# Side-chain changes in a nanobody designed against a RimI-like acetylase

The target was the ribosomal protein S18 acetylase RimI-like enzyme from Allobranchiibius: MIRERRQQDLDLLCEIAAALDVAPSSMSGTDPRAWLERDAVELAWVYDMAPVHVAPTTNVVGHVQLYRPTEASSIPALAVCTGRPAGALLAIGRFLIKPQAHDYGIARHLLKQSRSYIQRQGKTAVLDLNANSYLTAEFCEKYGFVDLPCEDPAVAPMIYVG

The starting binder was a 120-residue nanobody: QVQLVESGGGLVQPGGSLRLSCAASGFTMSDYTNSWVRQAPGEGFEWVSSITSSGRVVDGDSAKGRFTTSRDDAKNTLYLQMSNLQPEDTGVYYCATKLRPPDGLYITSWGQGTQVTVSS

Predicted complex (target, then binder):
Amino acid sequence: MIRERRQQDLDLLCEIAAALDVAPSSMSGTDPRAWLERDAVELAWVYDMAPVHVAPTTNVVGHVQLYRPTEASSIPALAVCTGRPAGALLAIGRFLIKPQAHDYGIARHLLKQSRSYIQRQGKTAVLDLNANSYLTAEFCEKYGFVDLPCEDPAVAPMIYVG
Amino acid sequence: QVQLVESGGGLVQPGGSLRLSCAASGFTMSDYTNSWVRQAPGEGFEWVSSITSSGRVVDGDSAKGRFTTSRDDAKNTLYLQMSNLQPEDTGVYYCATKLRPPDGLYITSWGQGTQVTVSS
């Protein structure tokens, strides 16, 4: 079940981030909690596999954040590469999947939720593949994203075209 | 080893047409998304169009209605057919493909570009 991220989820998310074999490029050299709380976050979701119940039990296995573009992130490069005003964009990032949870289609659900939300806001969804090492170009293309070239060699942008 | 080589640029009058080509070697173009990008003098890069591995063409704002992107998989070559060219279309046109080394991050491979000049 996808739900909004809570403060209590941050400890579990830090554990997931620290357990990754390959750290996301946007996290390099940064404490995971500081990384999750950095940038102008529009919204953050988790995938919680805990049974739907009144109990406080949680089993967070996936995460995504949506960002408004700022000068302090790779998102200004995404605005340049797309030729769109930064205010017209929402970026998908901090995409985390617990290693063993891959087989449950969690990435598919989080990506579809993200693009649907952004579309309802009247904005264009973008992402940087190098900042989201779990995602591949082939995977995102299945869900309506298209690669864009970018002058910045560190940025691998994709734009949702539907 | 990976190489992209653009050709077909030149001087054309307003309203004219050109066909650009991008020949690839060292990789199979149809495995990736391939793009056309242009740069006017003193300007930044502007995305023109892309074609995905499945053959879906996505145009940037500048290409809609005037430019047609295609790929010949047998020749490993990307094409840009430009029509009704105007002085603002003047610039260097680049072919670009985003590649992923087996153990690395995505990188963009660029050609050297071909000059298009639209002048009366």
């Amino acid at each position: 079940m996808i739900r909004e991220r809570r403060q209590q989820d941050l400890d579990l998310l830090c554990e997931i981030a620290a357990a990754l074999d390959v750290a996301p490029s946007s996290m390099s050299g940064t404490d995971p909690r500081a990384w999750l709380e950095r940038d102008a976050v529009e919204l953050a979701w988790v995938y919680d596999m805990a049974p739907v119940h009144v109990a406080p039990t949680t089993n967070v296995v996936g995460h995504v954040q949506l960002y408004r573009p700022t000068e302090a992130s790779s998102i200004p490069a995404l605005a340049v590469c797309t030729g769109r005003p930064a205010g017209a964009l929402l970026a998908i990032g901090r995409f985390l999947i617990k290693p063993q949870a891959h087989d449950y289609g969690i990435a598919r659900h989080l990506l579809k939720q993200s693009r649907s939300y952004i579309q309802r806001q009247g904005k264009t969804a973008v992402l940087d593949l190098n900042a989201n090492s779990y995602l591949t170009a082939e995977f995102c293309e299945k869900y309506g994203f298209v690669d864009l070239p970018c002058e910045d060699p560190a940025v691998a942008p994709m734009i949702y075209v539907g | 080893q990976v190489q992209l080589v653009e050709s077909g640029g030149g001087l054309v009058q307003p309203g004219g047409s050109l066909r650009l080509s991008c020949a690839a070697s060292g990789f199979t173009m149809s495995d990736y998304t391939n793009s056309w990008v242009r740069q006017a003098p003193g300007e930044g890069f502007e995305w023109v169009s892309s074609i995905t591995s499945s053959g879906r063409v996505v145009d940037g704002d500048s290409a809609k209605g005037r430019f047609t992107t295609s790929r010949d998989d047998a020749k490993n070559t990307l094409y840009l057919q430009m029509s009704n060219l105007q002085p603002e279309d003047t610039g260097v046109y680049y072919c670009a493909t985003k590649l992923r080394p087996p153990d690395g991050l995505y990188i963009t491979s660029w050609g050297q570009g071909t000059q298009v000049t639209v002048s009366s």

The site centred on a target strand and loop running from Val146 to Glu151, where acidic Asp147 lay among nonpolar Val146, Leu148 and Pro149. The nanobody met this surface with its framework and all three complementarity-determining regions (CDRs), also reaching target Leu129, Asn130, Ala137 and Glu141.

Residues were numbered sequentially along each chain, without an antibody scheme. All structures and binding changes were computational predictions rather than experimental observations. Each variant was made from the current lead, the best design at that point.

## Ser50Lys and Tyr106Asn

Predicted affinity for the Ser50Lys and Tyr106Asn variant fell sharply, and the starting design remained the lead. In CDR3, Tyr106 had rested against target Leu129, Ala137 and Ala156, hydrogen-bonding to Asn130 and the Ala137 backbone. Ser50 in CDR2 had only grazed target Val146 and Asp147. The variant could not be placed reliably, so a lost ring and a crowded lysine both remained possible causes.

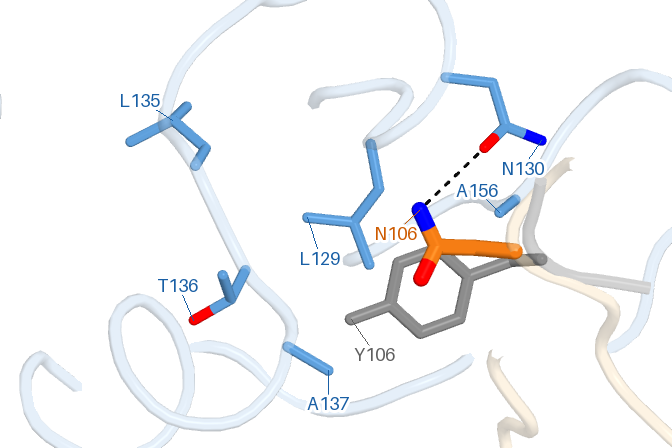
Tyr106Asn near target Leu129, Asn130 and Ala137, with the old side chain gray, the new one orange and target residues blue. The close-ups each come from a single predicted structure, whose polar contacts are dashed; the text follows the consensus of the predictions, so the two can differ.

## Ser35Thr and Lys98Arg

Ser35Thr with Lys98Arg did essentially nothing to modelled binding, and the pair was not kept. In CDR1, threonine touched target Pro149 as serine had. In CDR3, arginine preserved lysine's salt bridge to target Asp147, its contact with Ala156 and its hydrogen bonds to the Leu148 and Pro157 backbones.

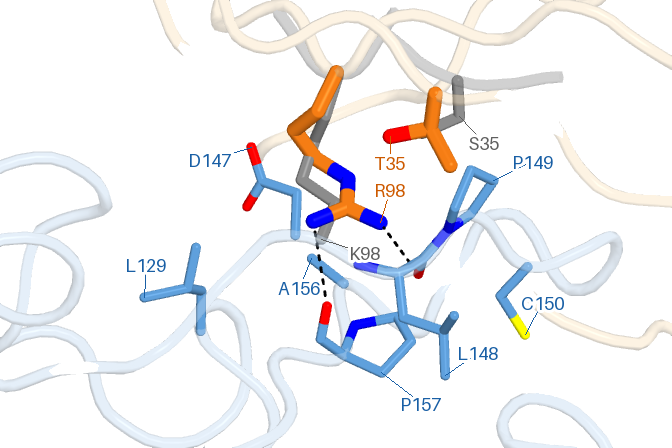
Lys98Arg and Ser35Thr beside target Asp147, Leu148, Pro149 and Pro157.

## Arg100Leu and Leu105Ser

The computed effect of Arg100Leu with Leu105Ser was weaker target engagement, leaving the lead unchanged. Both positions lay in CDR3. Leu105 had packed against target Asn130, which the shorter serine scarcely reached, while Leu100 lost arginine's glancing contacts with target Ser133, Leu135 and Thr136. Either loss could have contributed.

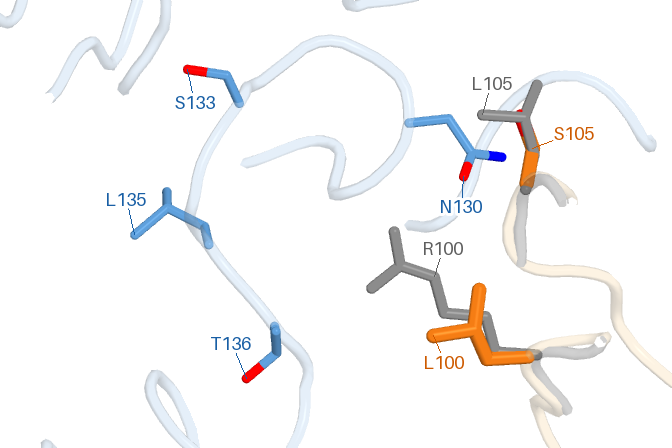
Leu105Ser and Arg100Leu with target Asn130, Ser133, Leu135 and Thr136.

## Leu105Tyr

With Leu105Tyr, predicted affinity improved, and this variant became the current lead. Tyrosine kept the contact with target Asn130 and extended to Val22 and Ser25, adding a hydrogen bond to the Ala23 backbone. A long ring tipped with a hydroxyl apparently suited the gap between these two target segments, outweighing the loss of contact between binder Tyr106 and target Ala156.

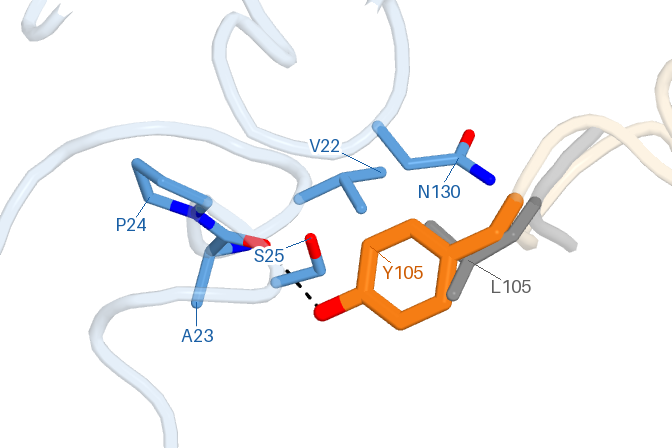
Leu105Tyr among target Val22, Ala23, Ser25 and Asn130.

## Tyr106Leu and Thr108Tyr

The prediction for Tyr106Leu with Thr108Tyr read as a large loss of affinity, and both were discarded. Leucine removed the ring and hydroxyl that had faced target Leu129 and Ala137. Further along CDR3, tyrosine added bulk where Thr108 had met target Pro149. No dependable binding arrangement emerged to show which change was disruptive.

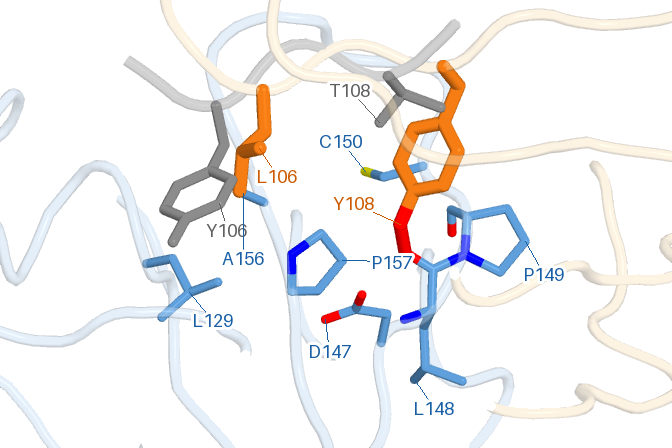
Tyr106Leu and Thr108Tyr near target Leu129, Pro149 and Ala156.

## Lys98Met and Tyr106His

Predicted affinity went down for Lys98Met with Tyr106His, so the lead stood. Methionine still lay against target Asp147 and Ala156 but, lacking a charged donor group, formed neither the salt bridge nor the two hydrogen bonds to the target backbone. His106 gained a hydrogen bond to target Asn130 while losing hold of Ala137. Packing seemed a poor substitute for the lost polar bonds, although the two changes were not separated.

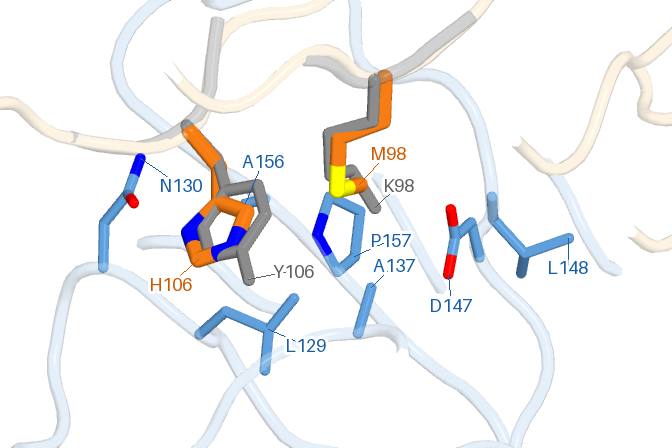
Tyr106His and Lys98Met with target Asn130, Ala137, Asp147 and Pro157.

## Thr33Lys

Thr33Lys greatly reduced modelled binding relative to the current lead and was dropped. In CDR1, Thr33 had hydrogen-bonded to target Glu141 and packed against Asp147. Lysine formed a salt bridge with Glu141 but gave up Asp147. Despite some new framework contacts, binder Ser35 also lost target Pro149, and binder Arg56 its bond to target Gly162. Accommodating the long side chain may have shifted the interface at a cost the charge pair could not repay.

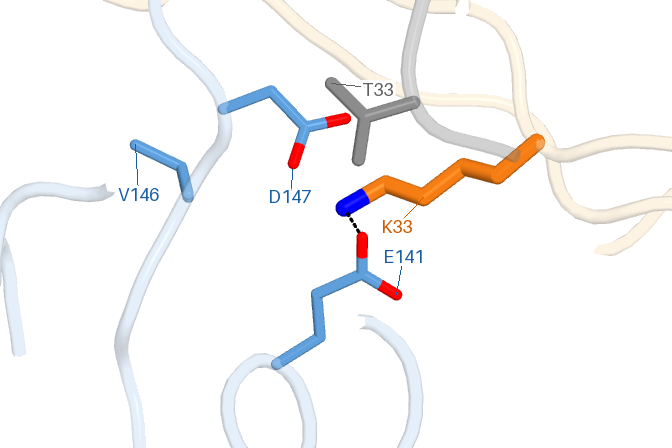
Thr33Lys beside target Glu141, Val146 and Asp147.

## Arg56Lys and Tyr105Leu

The expected effect of Arg56Lys with Tyr105Leu was reduced engagement, and neither was retained. Lys56 in CDR2 maintained the hydrogen bond to the target Gly162 backbone. Leu105, however, surrendered target Val22, Ala23 and Ser25, making this reversal of the earlier gain the likelier cause.

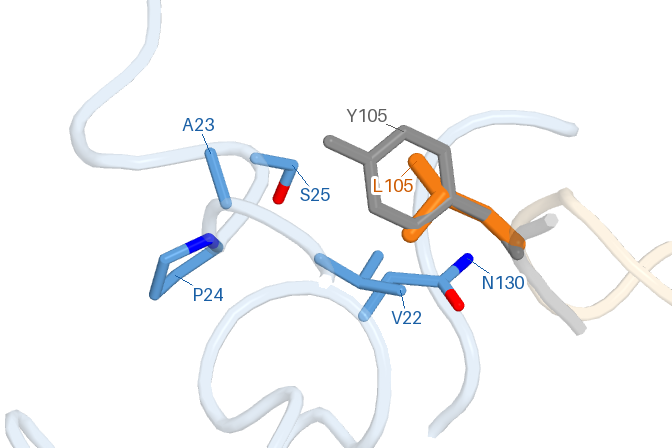
Tyr105Leu near target Val22, Ala23, Ser25 and Asn130.

## Lys98Arg and Pro101Gly

With Lys98Arg and Pro101Gly, computed affinity improved, and both entered the lead. The contacts did not explain the gain: Arg98 had the same partners as lysine, and neither residue at CDR3 position 101 touched the target consistently. Since Lys98Arg had been neutral alongside Ser35Thr, freeing the loop from proline's constraint was a plausible but unisolated contribution.

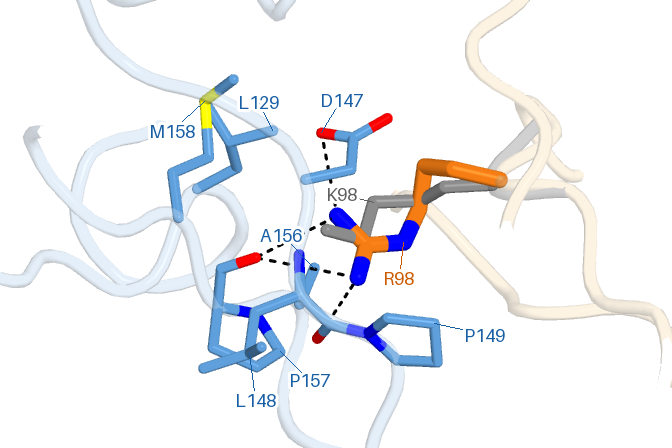
Lys98Arg among target Asp147, Leu148, Ala156 and Pro157.

## Arg98Lys and Tyr105Leu

Arg98Lys with Tyr105Leu amounted to a predicted loss of affinity, so the lead was kept. Lysine and arginine again made equivalent contacts around target Asp147. Leucine again held only target Asn130, suggesting that the loss came mainly from releasing the target segment between Val22 and Ser25.

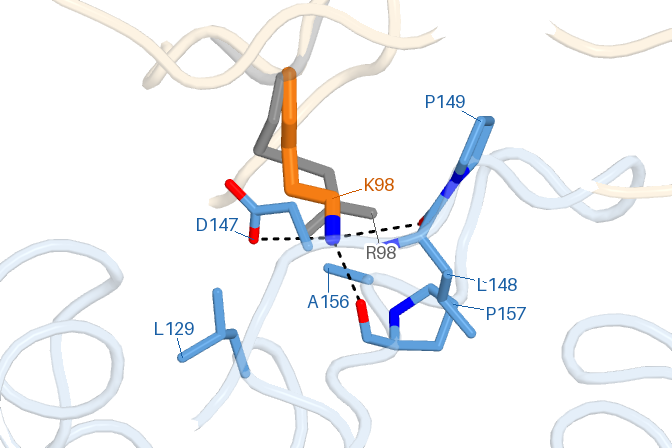
Arg98Lys with target Asp147, Leu148, Ala156 and Pro157.

## Ser35Leu and Ile107His

Predicted affinity rose for Ser35Leu with Ile107His, which became the current lead. Where serine had touched only target Pro149, leucine covered Asp147, Leu148 and Pro149. Nearby contacts rearranged: binder Trp47 gained target Pro149 as binder Ala96 and Trp110 lost it, and the backbone of binder Phe45 bonded to target Glu151. CDR3 position 107 made no lasting contact before or after, so fuller nonpolar packing by Leu35 was the simpler explanation, without excluding a role for histidine.

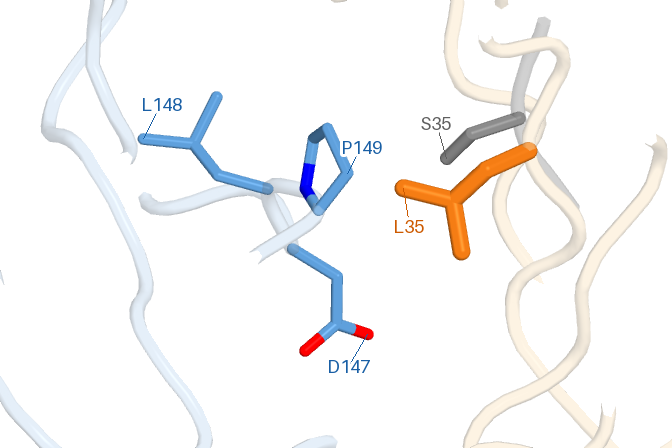
Ser35Leu against target Asp147, Leu148 and Pro149.

## Gly104Ser

Gly104Ser made essentially no difference to modelled binding and was not adopted. The serine, in CDR3, settled against target Val22, which glycine had only brushed. A small polar group on a nonpolar side chain presumably offered little benefit.

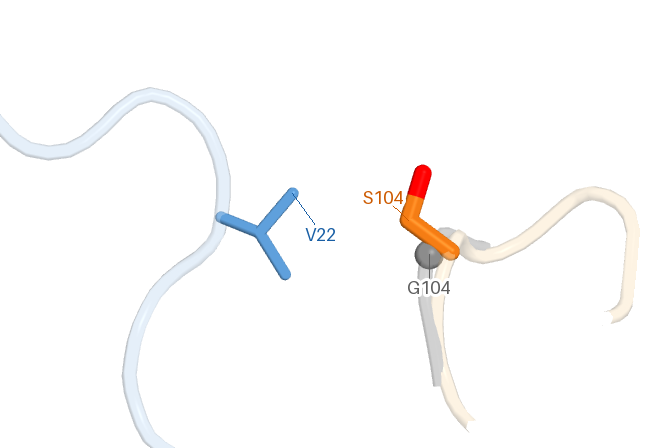
Gly104Ser beside target Val22.

## Leu35Ser and Tyr105Met

The computed effect of Leu35Ser with Tyr105Met was weaker engagement, and the lead stayed in place. Ser35 retained only target Pro149, and the neighbouring rearrangement was undone. Met105, like leucine before it, reached only target Asn130, suggesting that a long nonpolar chain could not replace tyrosine's ring and hydroxyl.

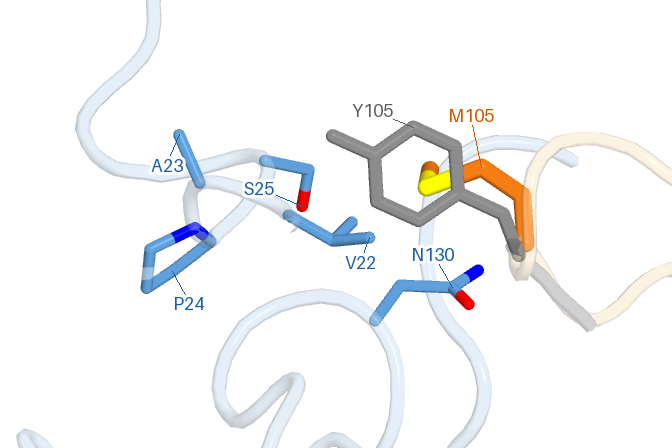
Tyr105Met near target Val22, Ala23, Ser25 and Asn130.

## Asn34Thr and Ser50Thr

With Asn34Thr and Ser50Thr, predicted affinity improved, and both were carried forward. CDR1 position 34 had no stable target contact in either form, and Thr50 kept the hydrogen bond that serine by then made to the target Asp147 backbone. The new contacts arose in the framework: Phe45 met target Cys150, while Trp47 met target Ile159 and formed a backbone-to-backbone hydrogen bond with Cys81. One or both branched threonines may have adjusted how the nanobody sat.

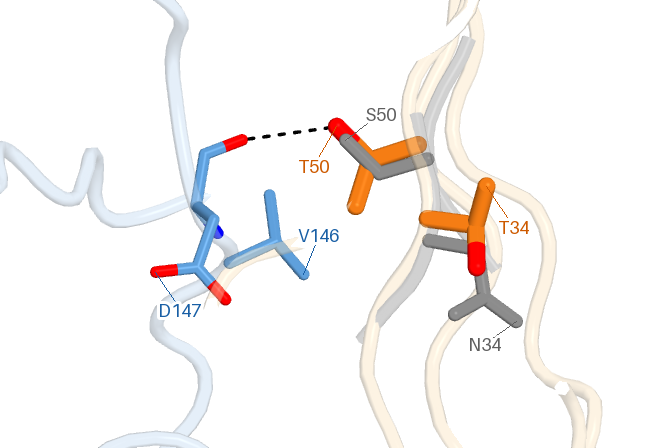
Ser50Thr and Asn34Thr with target Val146 and Asp147.

## Val58Ile and Arg100Lys

The prediction for Val58Ile with Arg100Lys pointed to lower affinity, and the pair was set aside. Ile58 in CDR2 touched target Val146 and Val161 just as valine had, while Lys100 skimmed target Thr136 but no longer Ser133. Binder Trp47 lost target Cys81 and Ile159, and binder Thr52 lost target Glu141, so these conservative changes seemed to act indirectly.

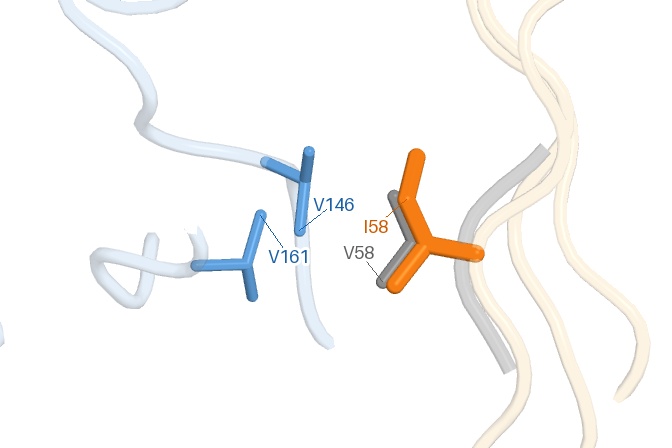
Val58Ile beside target Val146 and Val161.

## Leu35Ser and Tyr106Thr

Predicted affinity dropped steeply for Leu35Ser with Tyr106Thr, leaving the lead intact. Thr106 kept its backbone hydrogen bond to target Asn130 and touched Ala156, but lost Leu129 and Ala137. Ser35 gave up target Asp147 and Leu148, and the framework's bonds to target Cys81 and Glu151 disappeared. Shrinking both side chains probably left two patches underfilled.

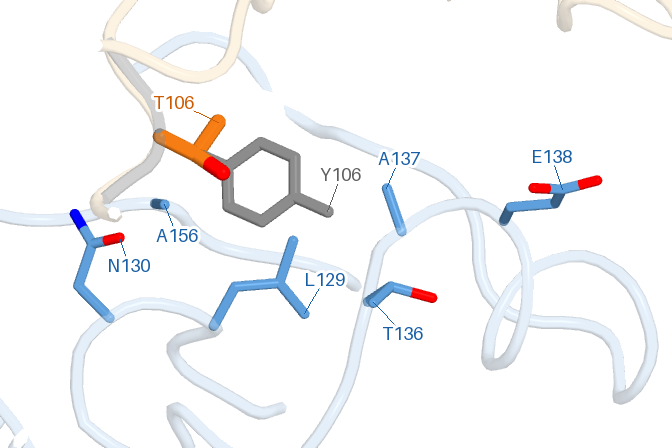
Tyr106Thr among target Leu129, Asn130, Ala137 and Ala156.

## Leu35Trp and Arg98Leu

Leu35Trp with Arg98Leu severely reduced modelled binding and was rejected. Tryptophan kept leucine's partners and added a hydrogen bond to the target Asp147 backbone. Leu98, however, lost the salt bridge to that aspartate and the bonds to target Leu148 and Pro157, echoing the methionine variant. Framework contacts also receded, so tryptophan's bulk may have compounded the loss of charge.

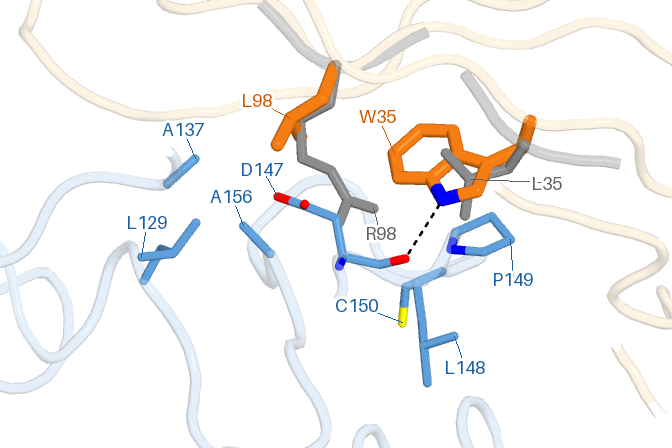
Arg98Leu and Leu35Trp near target Asp147, Leu148 and Pro149.

## Arg100Gly

The expected effect of Arg100Gly was reduced engagement, and arginine was retained. It had made only marginal contact with target Ser133 and Thr136, and glycine made none that persisted. Binder Trp47 also lost target Cys81 and Ile159, as in the variant carrying Lys100. Arginine may therefore have supported the CDR3 conformation or the nanobody's orientation.

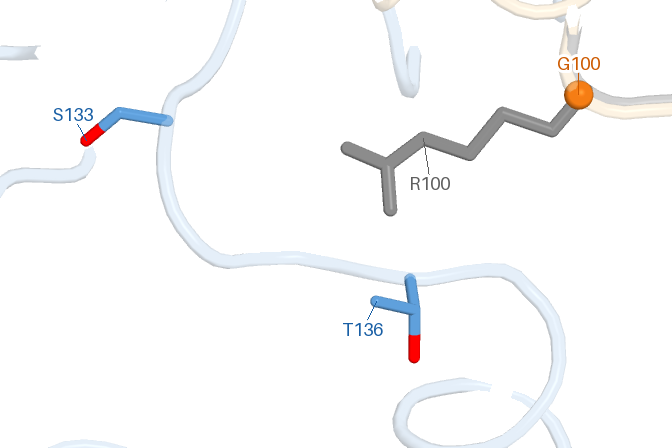
Arg100Gly with target Ser133 and Thr136.

## The final design and the target's preferences

The best design was the lead established by Asn34Thr and Ser50Thr, which also carried Ser35Leu, Lys98Arg, Pro101Gly, Leu105Tyr and Ile107His. It was predicted to bind far better than the starting nanobody, with a confidently modelled interface.

Its sequence was: QVQLVESGGGLVQPGGSLRLSCAASGFTMSDYTTLWVRQAPGEGFEWVSTITSSGRVVDGDSAKGRFTTSRDDAKNTLYLQMSNLQPEDTGVYYCATRLRGPDGYYHTSWGQGTQVTVSS

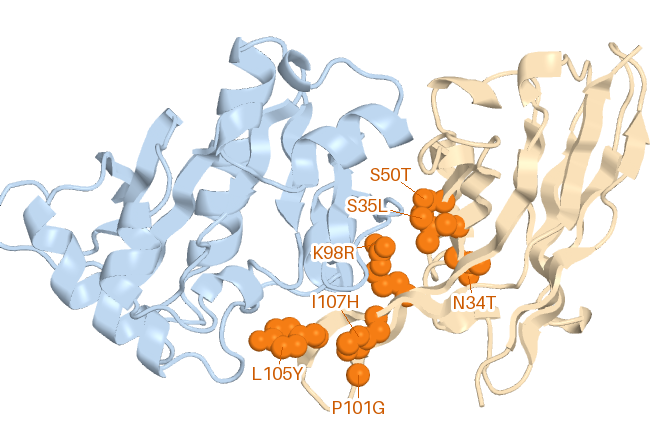
The final complex, with the target pale blue, the binder pale orange and side chains differing from the start as orange spheres.

The predictions favoured a binder that gripped the target's Asp147 to Pro149 stretch with both charge and nonpolar packing. Binder position 98 called for arginine or lysine to pair with the aspartate and bond to the target backbone, and position 35 fared best with leucine. Two tyrosines extended the interface: Tyr105 linked target Asn130 to the Val22 to Ser25 segment, and Tyr106 covered target Leu129 and Ala137. Binder Phe45, Trp47 and Val58 supplied the surrounding nonpolar surface.

The predictions also favoured compact threonines at binder positions 33 and 50, and arginine at 100 despite its sparse contacts. They disfavoured lysine at 33, even with its salt bridge, and every variant that removed the charge at 98, returned Leu35 to serine or replaced either tyrosine, although most of that evidence came from paired changes.